Student: The target is a copper-binding protein from Burkholderiales, possibly a single domain of it.

Target sequence: MKWVFAFLLCGVSMGTVQAHNHAHSHGAGHEAAAPAATDEWVDGEVRKLELAAGKVQLKHGPIKHMDMPPMTMVFHVKEPALLNGLQVGDKLKFRVVREGGKFMVTEIQR

Starting minibinder: QMTVDMLEAMLEIDEMSEDDQNDAKFLMVQLARETEDPEDARELRERAQAFAGAFARGQPVTGPKRRFRRLLRRVRRASQ

The predicted pose of the binder on its target:
Amino acid sequence: MKWVFAFLLCGVSMGTVQAHNHAHSHGAGHEAAAPAATDEWVDGEVRKLELAAGKVQLKHGPIKHMDMPPMTMVFHVKEPALLNGLQVGDKLKFRVVREGGKFMVTEIQR
Amino acid sequence: QMTVDMLEAMLEIDEMSEDDQNDAKFLMVQLARETEDPEDARELRERAQAFAGAFARGQPVTGPKRRFRRLLRRVRRASQ
Repeated sequence: MKWVFAFLLCGVSMGTVQAHNHAHSHGAGHEAAAPAATDEWVDGEVRKLELAAGKVQLKHGPIKHMDMPPMTMVFHVKEPALLNGLQVGDKLKFRVVREGGKFMVTEIQR
Repeated sequence: QMTVDMLEAMLEIDEMSEDDQNDAKFLMVQLARETEDPEDARELRERAQAFAGAFARGQPVTGPKRRFRRLLRRVRRASQ
């Protein structure tokens, strides 16, 4: 039933248009060494904090580089300091990668 | 294999909302369709039904998370 999600997410079709061409950047768009999977900022809302365990429960928006719909999950952070100053209910943007069967938050922006 | 990782990340939620439970059930059904071992697939479908049953009775899912995590690890290994 995977097309059922697509229907629920059709309102999020931001992939529509702006996929333009920053071609302006001299066609060198393929020399990027950086893992393209980590360029995305994802919306999230803090539902629970476990600072000592380096964990945060986020109700997150779509994660496009993983083709993941909005849901709530427990994420891990490699640096507990990323969670300093956060409170339940905070809305943020974050970057995430899959590592070792876990979802690891690499950056947080408020 | 990502479906397994997503389910494990959801199982760390202590207090699943109704929406969280529905998302988890949907992922379990999806995983069962992708699982080749018929006994594992059957167990995943039964677990998804147990979520619905516990919800209908106004109780949290009562199955031990440990047994379910063991199933997920077995499914992950089999998909390699």

Tutor: All structures and outcomes here are computed predictions, not laboratory measurements.

Student: Is Gln30Tyr + Arg33Tyr in the binder a predicted gain, a loss, or neutral for binding?

Tutor: A large predicted loss. Neither helix 2 residue has a lasting target contact beforehand, and the variant cannot be placed reliably. The contacts don't explain why.

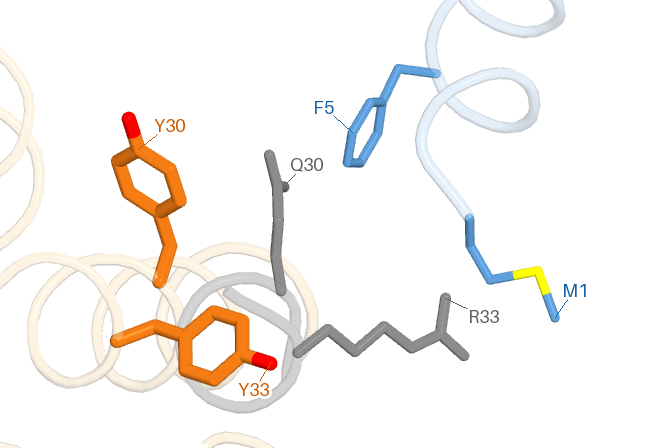
Gln30Tyr + Arg33Tyr on the earlier pose near target Met1 and Phe5, with old side chains gray, new ones orange and target residues blue. Only one of the repeated predictions is pictured each time, with dashes for its possible hydrogen bonds; some don't hold up in repeat predictions, and the text doesn't count them.

Student: Does Asp5Val + Glu12Arg improve predicted binding over the incumbent, still our starting design?

Tutor: No, it declines sharply. In helix 1, Asp5 forms a salt bridge with target Arg98, and Glu12 with target Lys55. Valine has no charge and arginine reverses it, which may be why no dependable pose emerges.

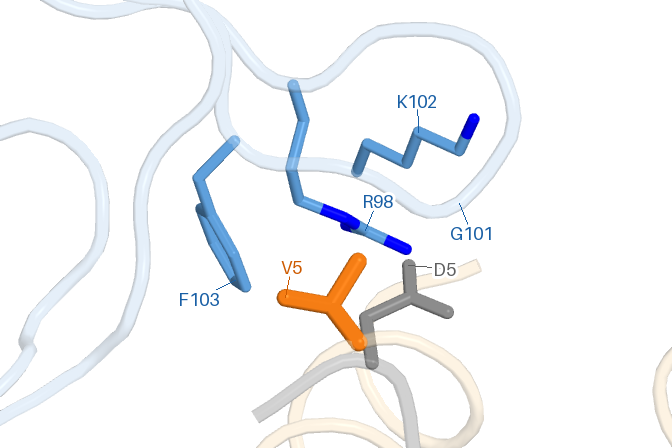
Asp5Val on the earlier pose, with target Arg98, Gly101 and Phe103.

Student: Should Ala9Phe + Phe26Tyr make the binder stickier?

Tutor: No, much less sticky in the model. Ala9 nestles against target Met73 and Phe103, its backbone hydrogen-bonded to that of target Val74. The variant sits differently: Phe9 meets target Trp3, while helix 2 position 26 trades target Met1 for Arg98 and Phe103. Perhaps the ring cannot fit where alanine does.

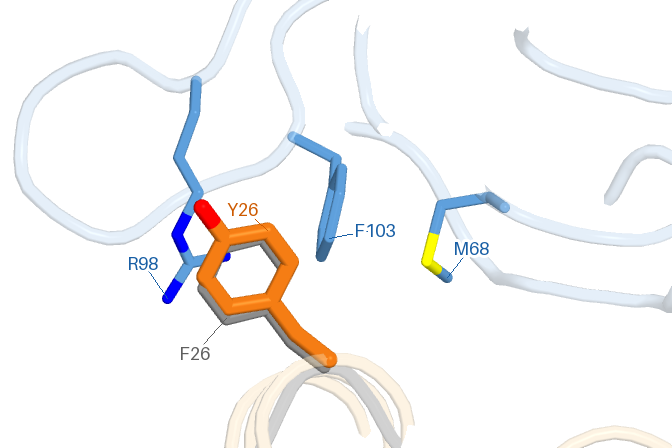
Phe26Tyr with the old binder laid onto the new pose, near target Met68, Arg98 and Phe103.

Student: How would you classify Ala9Arg + Ile13Val for affinity?

Tutor: Affinity-reducing, as predicted. Ile13, in the loop after helix 1, rests against target Gln57 and Thr72. The pose shifts, and neither new residue keeps a stable contact. Crowding at 9 or a shorter reach at 13 could be responsible.

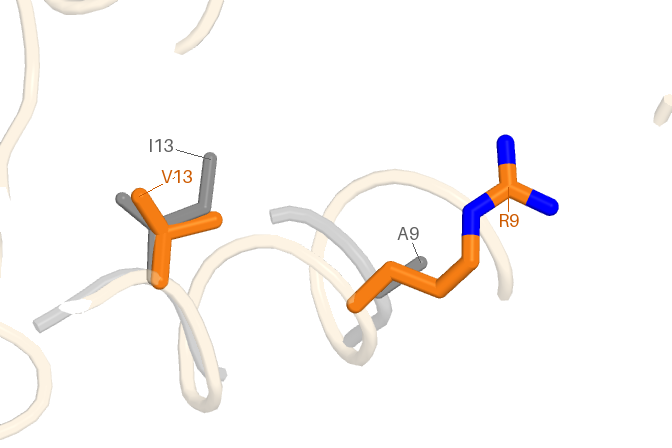
Ala9Arg + Ile13Val with the old binder laid onto the new pose, and no target residue near enough to draw.

Student: Does Met2Glu + Ile13Leu hold onto the target as well as before?

Tutor: No, it is predicted to hold far less well. Met2, in helix 1, lies against target Met66 and Arg98. The binder moves, and both substituted positions lose their contacts. Glutamate may suit the methionine neighbour poorly, and leucine branches differently from isoleucine.

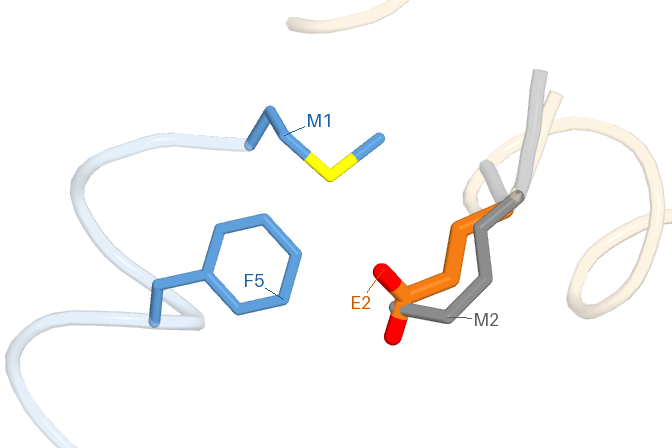
Met2Glu with the old binder laid onto the new pose, near target Met1 and Phe5.

Student: What is your estimate for Leu7Ile + Leu71Val?

Tutor: It strengthens binding, by this prediction, and becomes the incumbent. These positions, in helices 1 and 4, make no persistent target contact before or after. An effect on the binder's own fold is conceivable, but the contacts give no explanation.

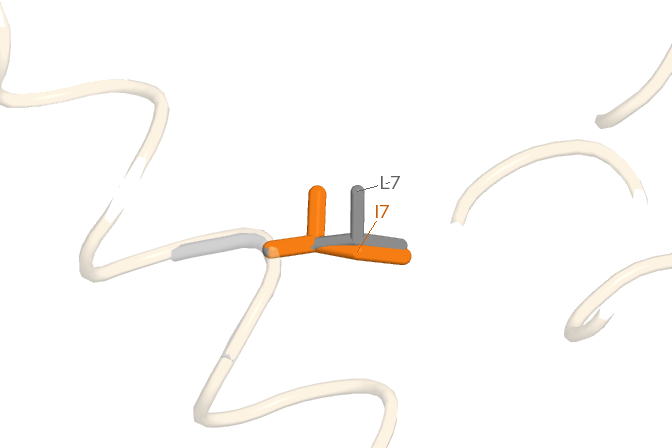
Leu7Ile, with no target residue near enough to draw.

Student: Gain, loss or neutral for Gln1Asn + Asp20Glu?

Tutor: A predicted loss. The binder's first residue only grazes target Arg98 either way. Asp20, in helix 2, hydrogen-bonds to target Thr72; the longer glutamate bonds to target Gln57 instead and merely leans on Thr72. That exchange may be unfavorable.

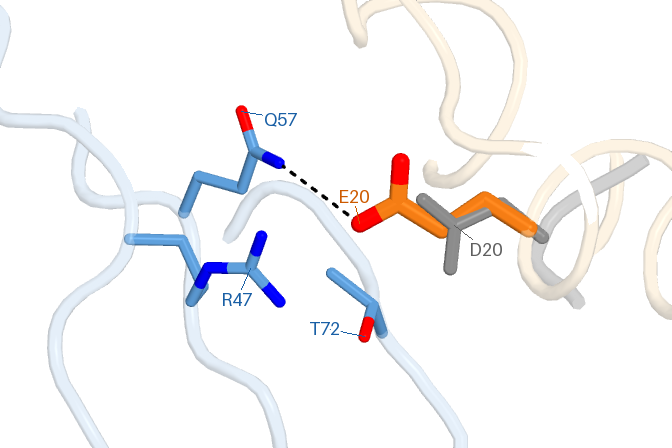
Asp20Glu with target Arg47, Gln57 and Thr72.

Student: Against the incumbent, does Asp20Glu + Glu36Arg bind better?

Tutor: No, predicted binding declines. Loop position 36 has no regular target contact with either charge, and Glu20 again exchanges the Thr72 hydrogen bond for one to Gln57. The repetition casts suspicion on Asp20Glu without isolating it.

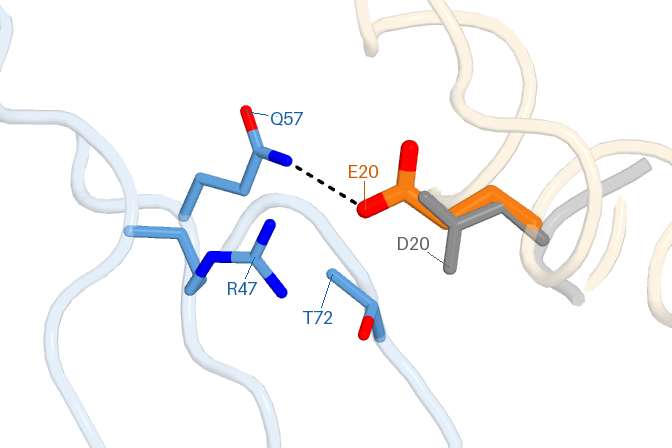
Asp20Glu beside target Arg47, Gln57 and Thr72.

Student: Is Ser17Thr + Glu18Gln stickier?

Tutor: Yes, it is predicted to be stickier, and is carried forward. Loop position 17 goes from no lasting contact to brushing target Arg47, while position 18, in helix 2, has none in either form. Meanwhile binder Asp20 gains a salt bridge with Arg47. The pair may help indirectly by positioning that aspartate.

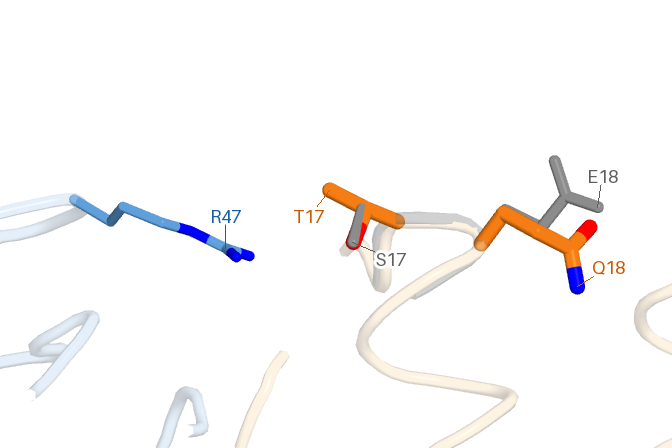
Ser17Thr + Glu18Gln with target Arg47.

Student: Does Asp5Asn + Glu12Gly enhance affinity, reduce it, or leave it alone?

Tutor: It greatly reduces predicted affinity, leaving no trustworthy pose. The charges that pair with target Arg98 and Lys55 both disappear. Asparagine keeps roughly aspartate's shape, but glycine also gives up the side-chain contact with target Val74 and may loosen the helix.

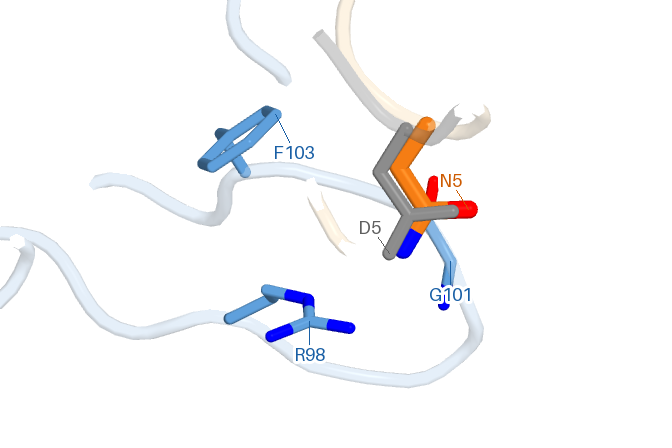
Asp5Asn on the earlier pose, with target Arg98, Gly101 and Phe103.

Student: Does Ala9Phe + Glu15Gln keep its hold?

Tutor: No, its modelled hold is far weaker, and its placement uncertain. Loop residue Glu15 only skims target Arg47, whereas Ala9 sits close enough for backbone pairing with target Val74. Bulk at 9 is the likelier culprit.

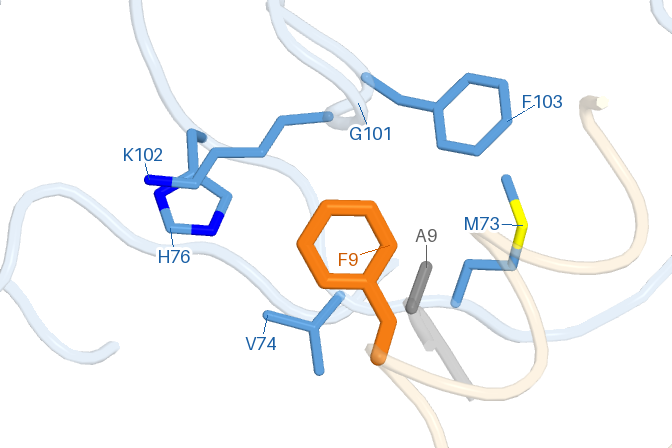
Ala9Phe on the earlier pose, with target Met73, Val74 and Phe103.

Student: Would you expect Ala9Tyr + Ile13Phe to strengthen, weaken or preserve binding?

Tutor: Weaken it greatly, by this estimate, with no convincing pose. Rings replace both the alanine beside target Met73 and the isoleucine beside target Gln57 and Thr72. Every enlargement at 9 so far fits the idea of too little room.

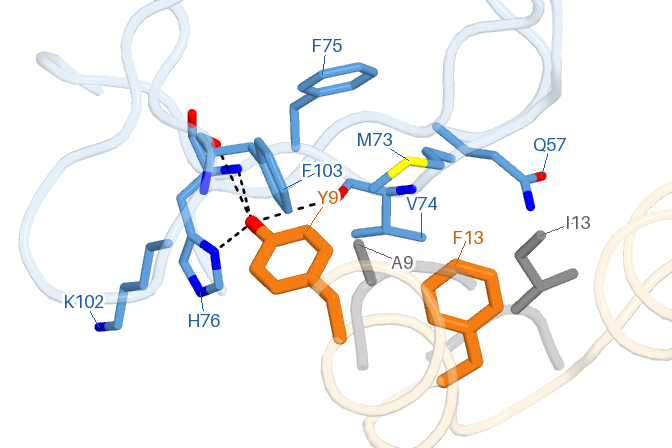
Ala9Tyr + Ile13Phe with target Gln57, Met73, Val74 and Phe103.

Student: How would you label Met6Gln + Asp20Val?

Tutor: A large predicted loss. Met6, in helix 1, fits among target Met68, Met71, Met73 and Phe103. Glutamine loses Met71 and brings a polar amide into that oily patch. Val20 still touches target Thr72 but cannot make the hydrogen bond or the Arg47 salt bridge. Binder Asp23 picks up Met71, apparently without compensating.

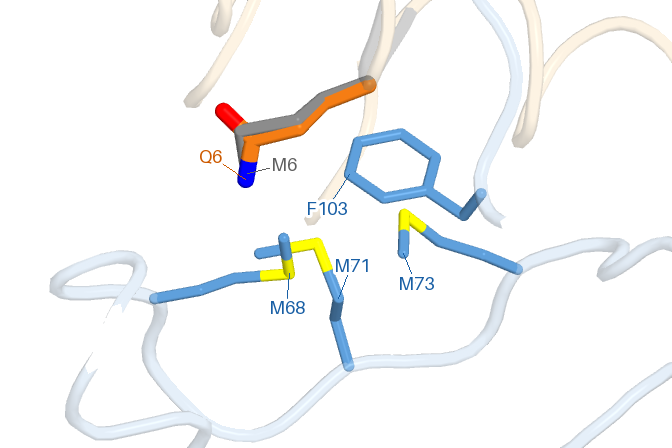
Met6Gln with target Met68, Met71, Met73 and Phe103.

Student: Does Met2Gln + Leu27Ala improve on the incumbent?

Tutor: No, predicted binding falls steeply. Gln2 stays against target Met66 and Arg98, even hydrogen-bonding to the Met66 backbone, but loses the incumbent's contact with target Phe103. In helix 2, Leu27 covers target Met71; alanine no longer does, and binder Asp23 moves in. Lost hydrophobic contact probably outweighs the new bond.

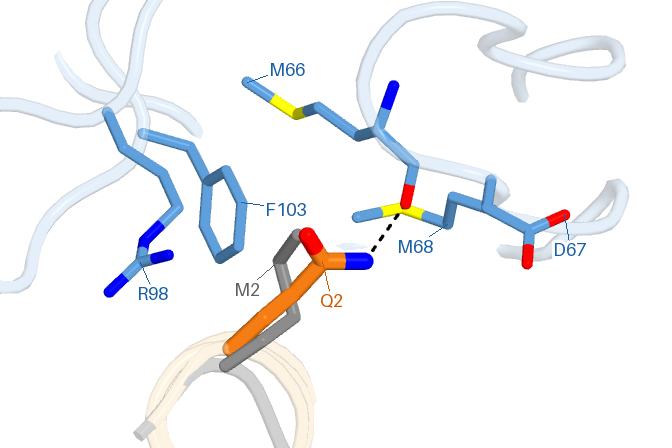
Met2Gln with target Met66, Arg98 and Phe103.

Student: Does Asp14Glu + Asp20Glu make it stickier?

Tutor: No, less sticky in the prediction. Loop position 14 keeps its salt bridge with target Lys48, but now approaches the like charge of target Glu50. Glu20 bonds to target Gln57, giving up the Arg47 bridge and Thr72 hydrogen bond. Although binder Glu12 gains a hydrogen bond to target His76, length seems to matter as well as charge.

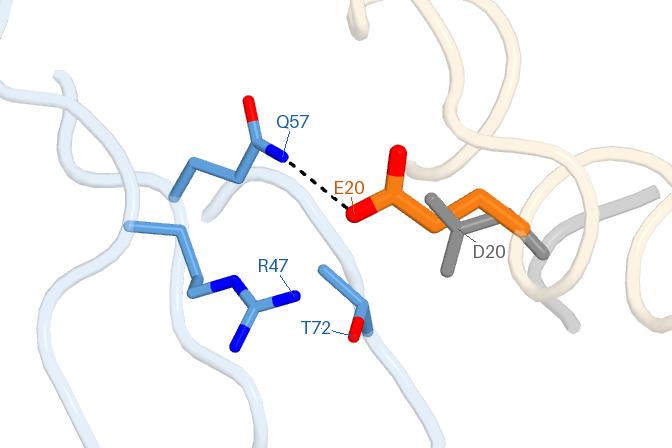
Asp20Glu near target Arg47, Gln57 and Thr72.

Student: Where does Ile13His + Asp20Glu fall for affinity?

Tutor: Strongly affinity-reducing, as computed. His13 keeps target Gln57, leaves Thr72, reaches Lys48 and Val74, and hydrogen-bonds to Glu50. Yet binder Asp14 loses its Lys48 salt bridge, perhaps displaced by the ring. Glu20 retains the Arg47 bridge this time, but again lacks the Thr72 hydrogen bond.

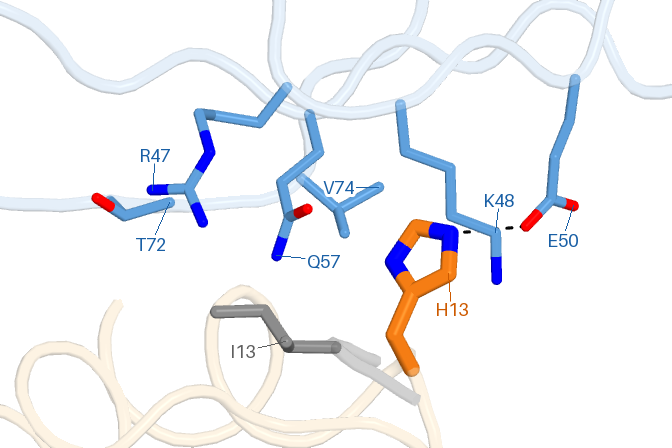
Ile13His with target Lys48, Glu50, Gln57, Thr72 and Val74.

Student: Does Glu12Tyr + Asp20Met hold on as well as the incumbent?

Tutor: No, far less well in the model, which finds no reliable placement. Neutral side chains replace the acids paired with target Lys55 and Arg47, so lost charge pairing is a plausible cause.

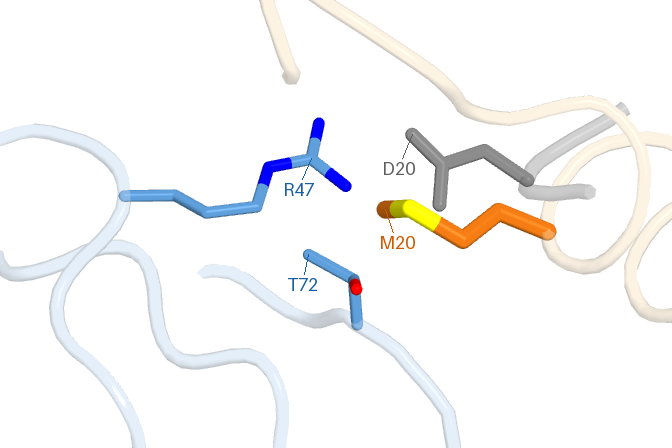
Asp20Met on the earlier pose, with target Arg47 and Thr72.

Student: And your estimate for Asp14Tyr + Leu27Phe?

Tutor: It greatly weakens predicted binding, and the pose is unresolved. Tyrosine cannot reproduce the salt bridge to target Lys48, and phenylalanine, though hydrophobic, may fit target Met71 less well than leucine does.

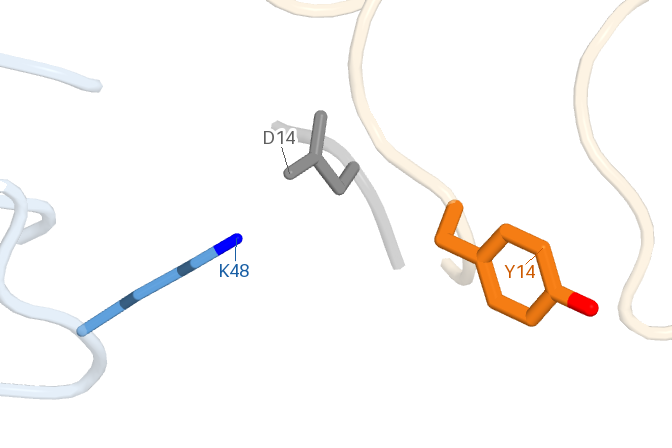
Asp14Tyr on the earlier pose, with target Lys48.

Student: Which design is best overall?

Tutor: The one carrying Leu7Ile + Leu71Val + Ser17Thr + Glu18Gln. It is predicted to bind far better than the start, with a confidently modelled interface.

Final sequence: QMTVDMIEAMLEIDEMTQDDQNDAKFLMVQLARETEDPEDARELRERAQAFAGAFARGQPVTGPKRRFRRVLRRVRRASQ

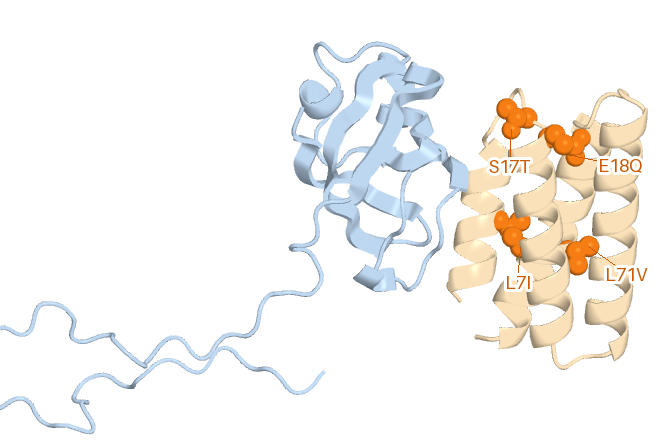
The final complex, with the target pale blue, the binder pale orange and side chains that differ from the start as orange spheres.

Student: What does this target want from a binder?

Tutor: The predictions favor hydrophobic side chains, here binder Met2, Met6 and Leu27, over the patch formed by target Met66, Met68, Met71, Met73 and Phe103. They favor a small residue at 9, where the backbone pairs with target Val74, and isoleucine at 13 against target Gln57 and Thr72.

Around these, they favor acids facing the target's positive charges: Asp5 to Arg98, Glu12 to Lys55, Asp14 to Lys48, and Asp20 to Arg47, with its hydrogen bond to Thr72.

They argue against bulk at 9, polar replacements for the methionines, resizing Leu27, neutralizing or reversing those acids, and lengthening Asp14 or Asp20. Since substitutions come in pairs, each preference is an inference. Both predicted gains leave the main contact residues intact and change positions at the interface's edge or away from it.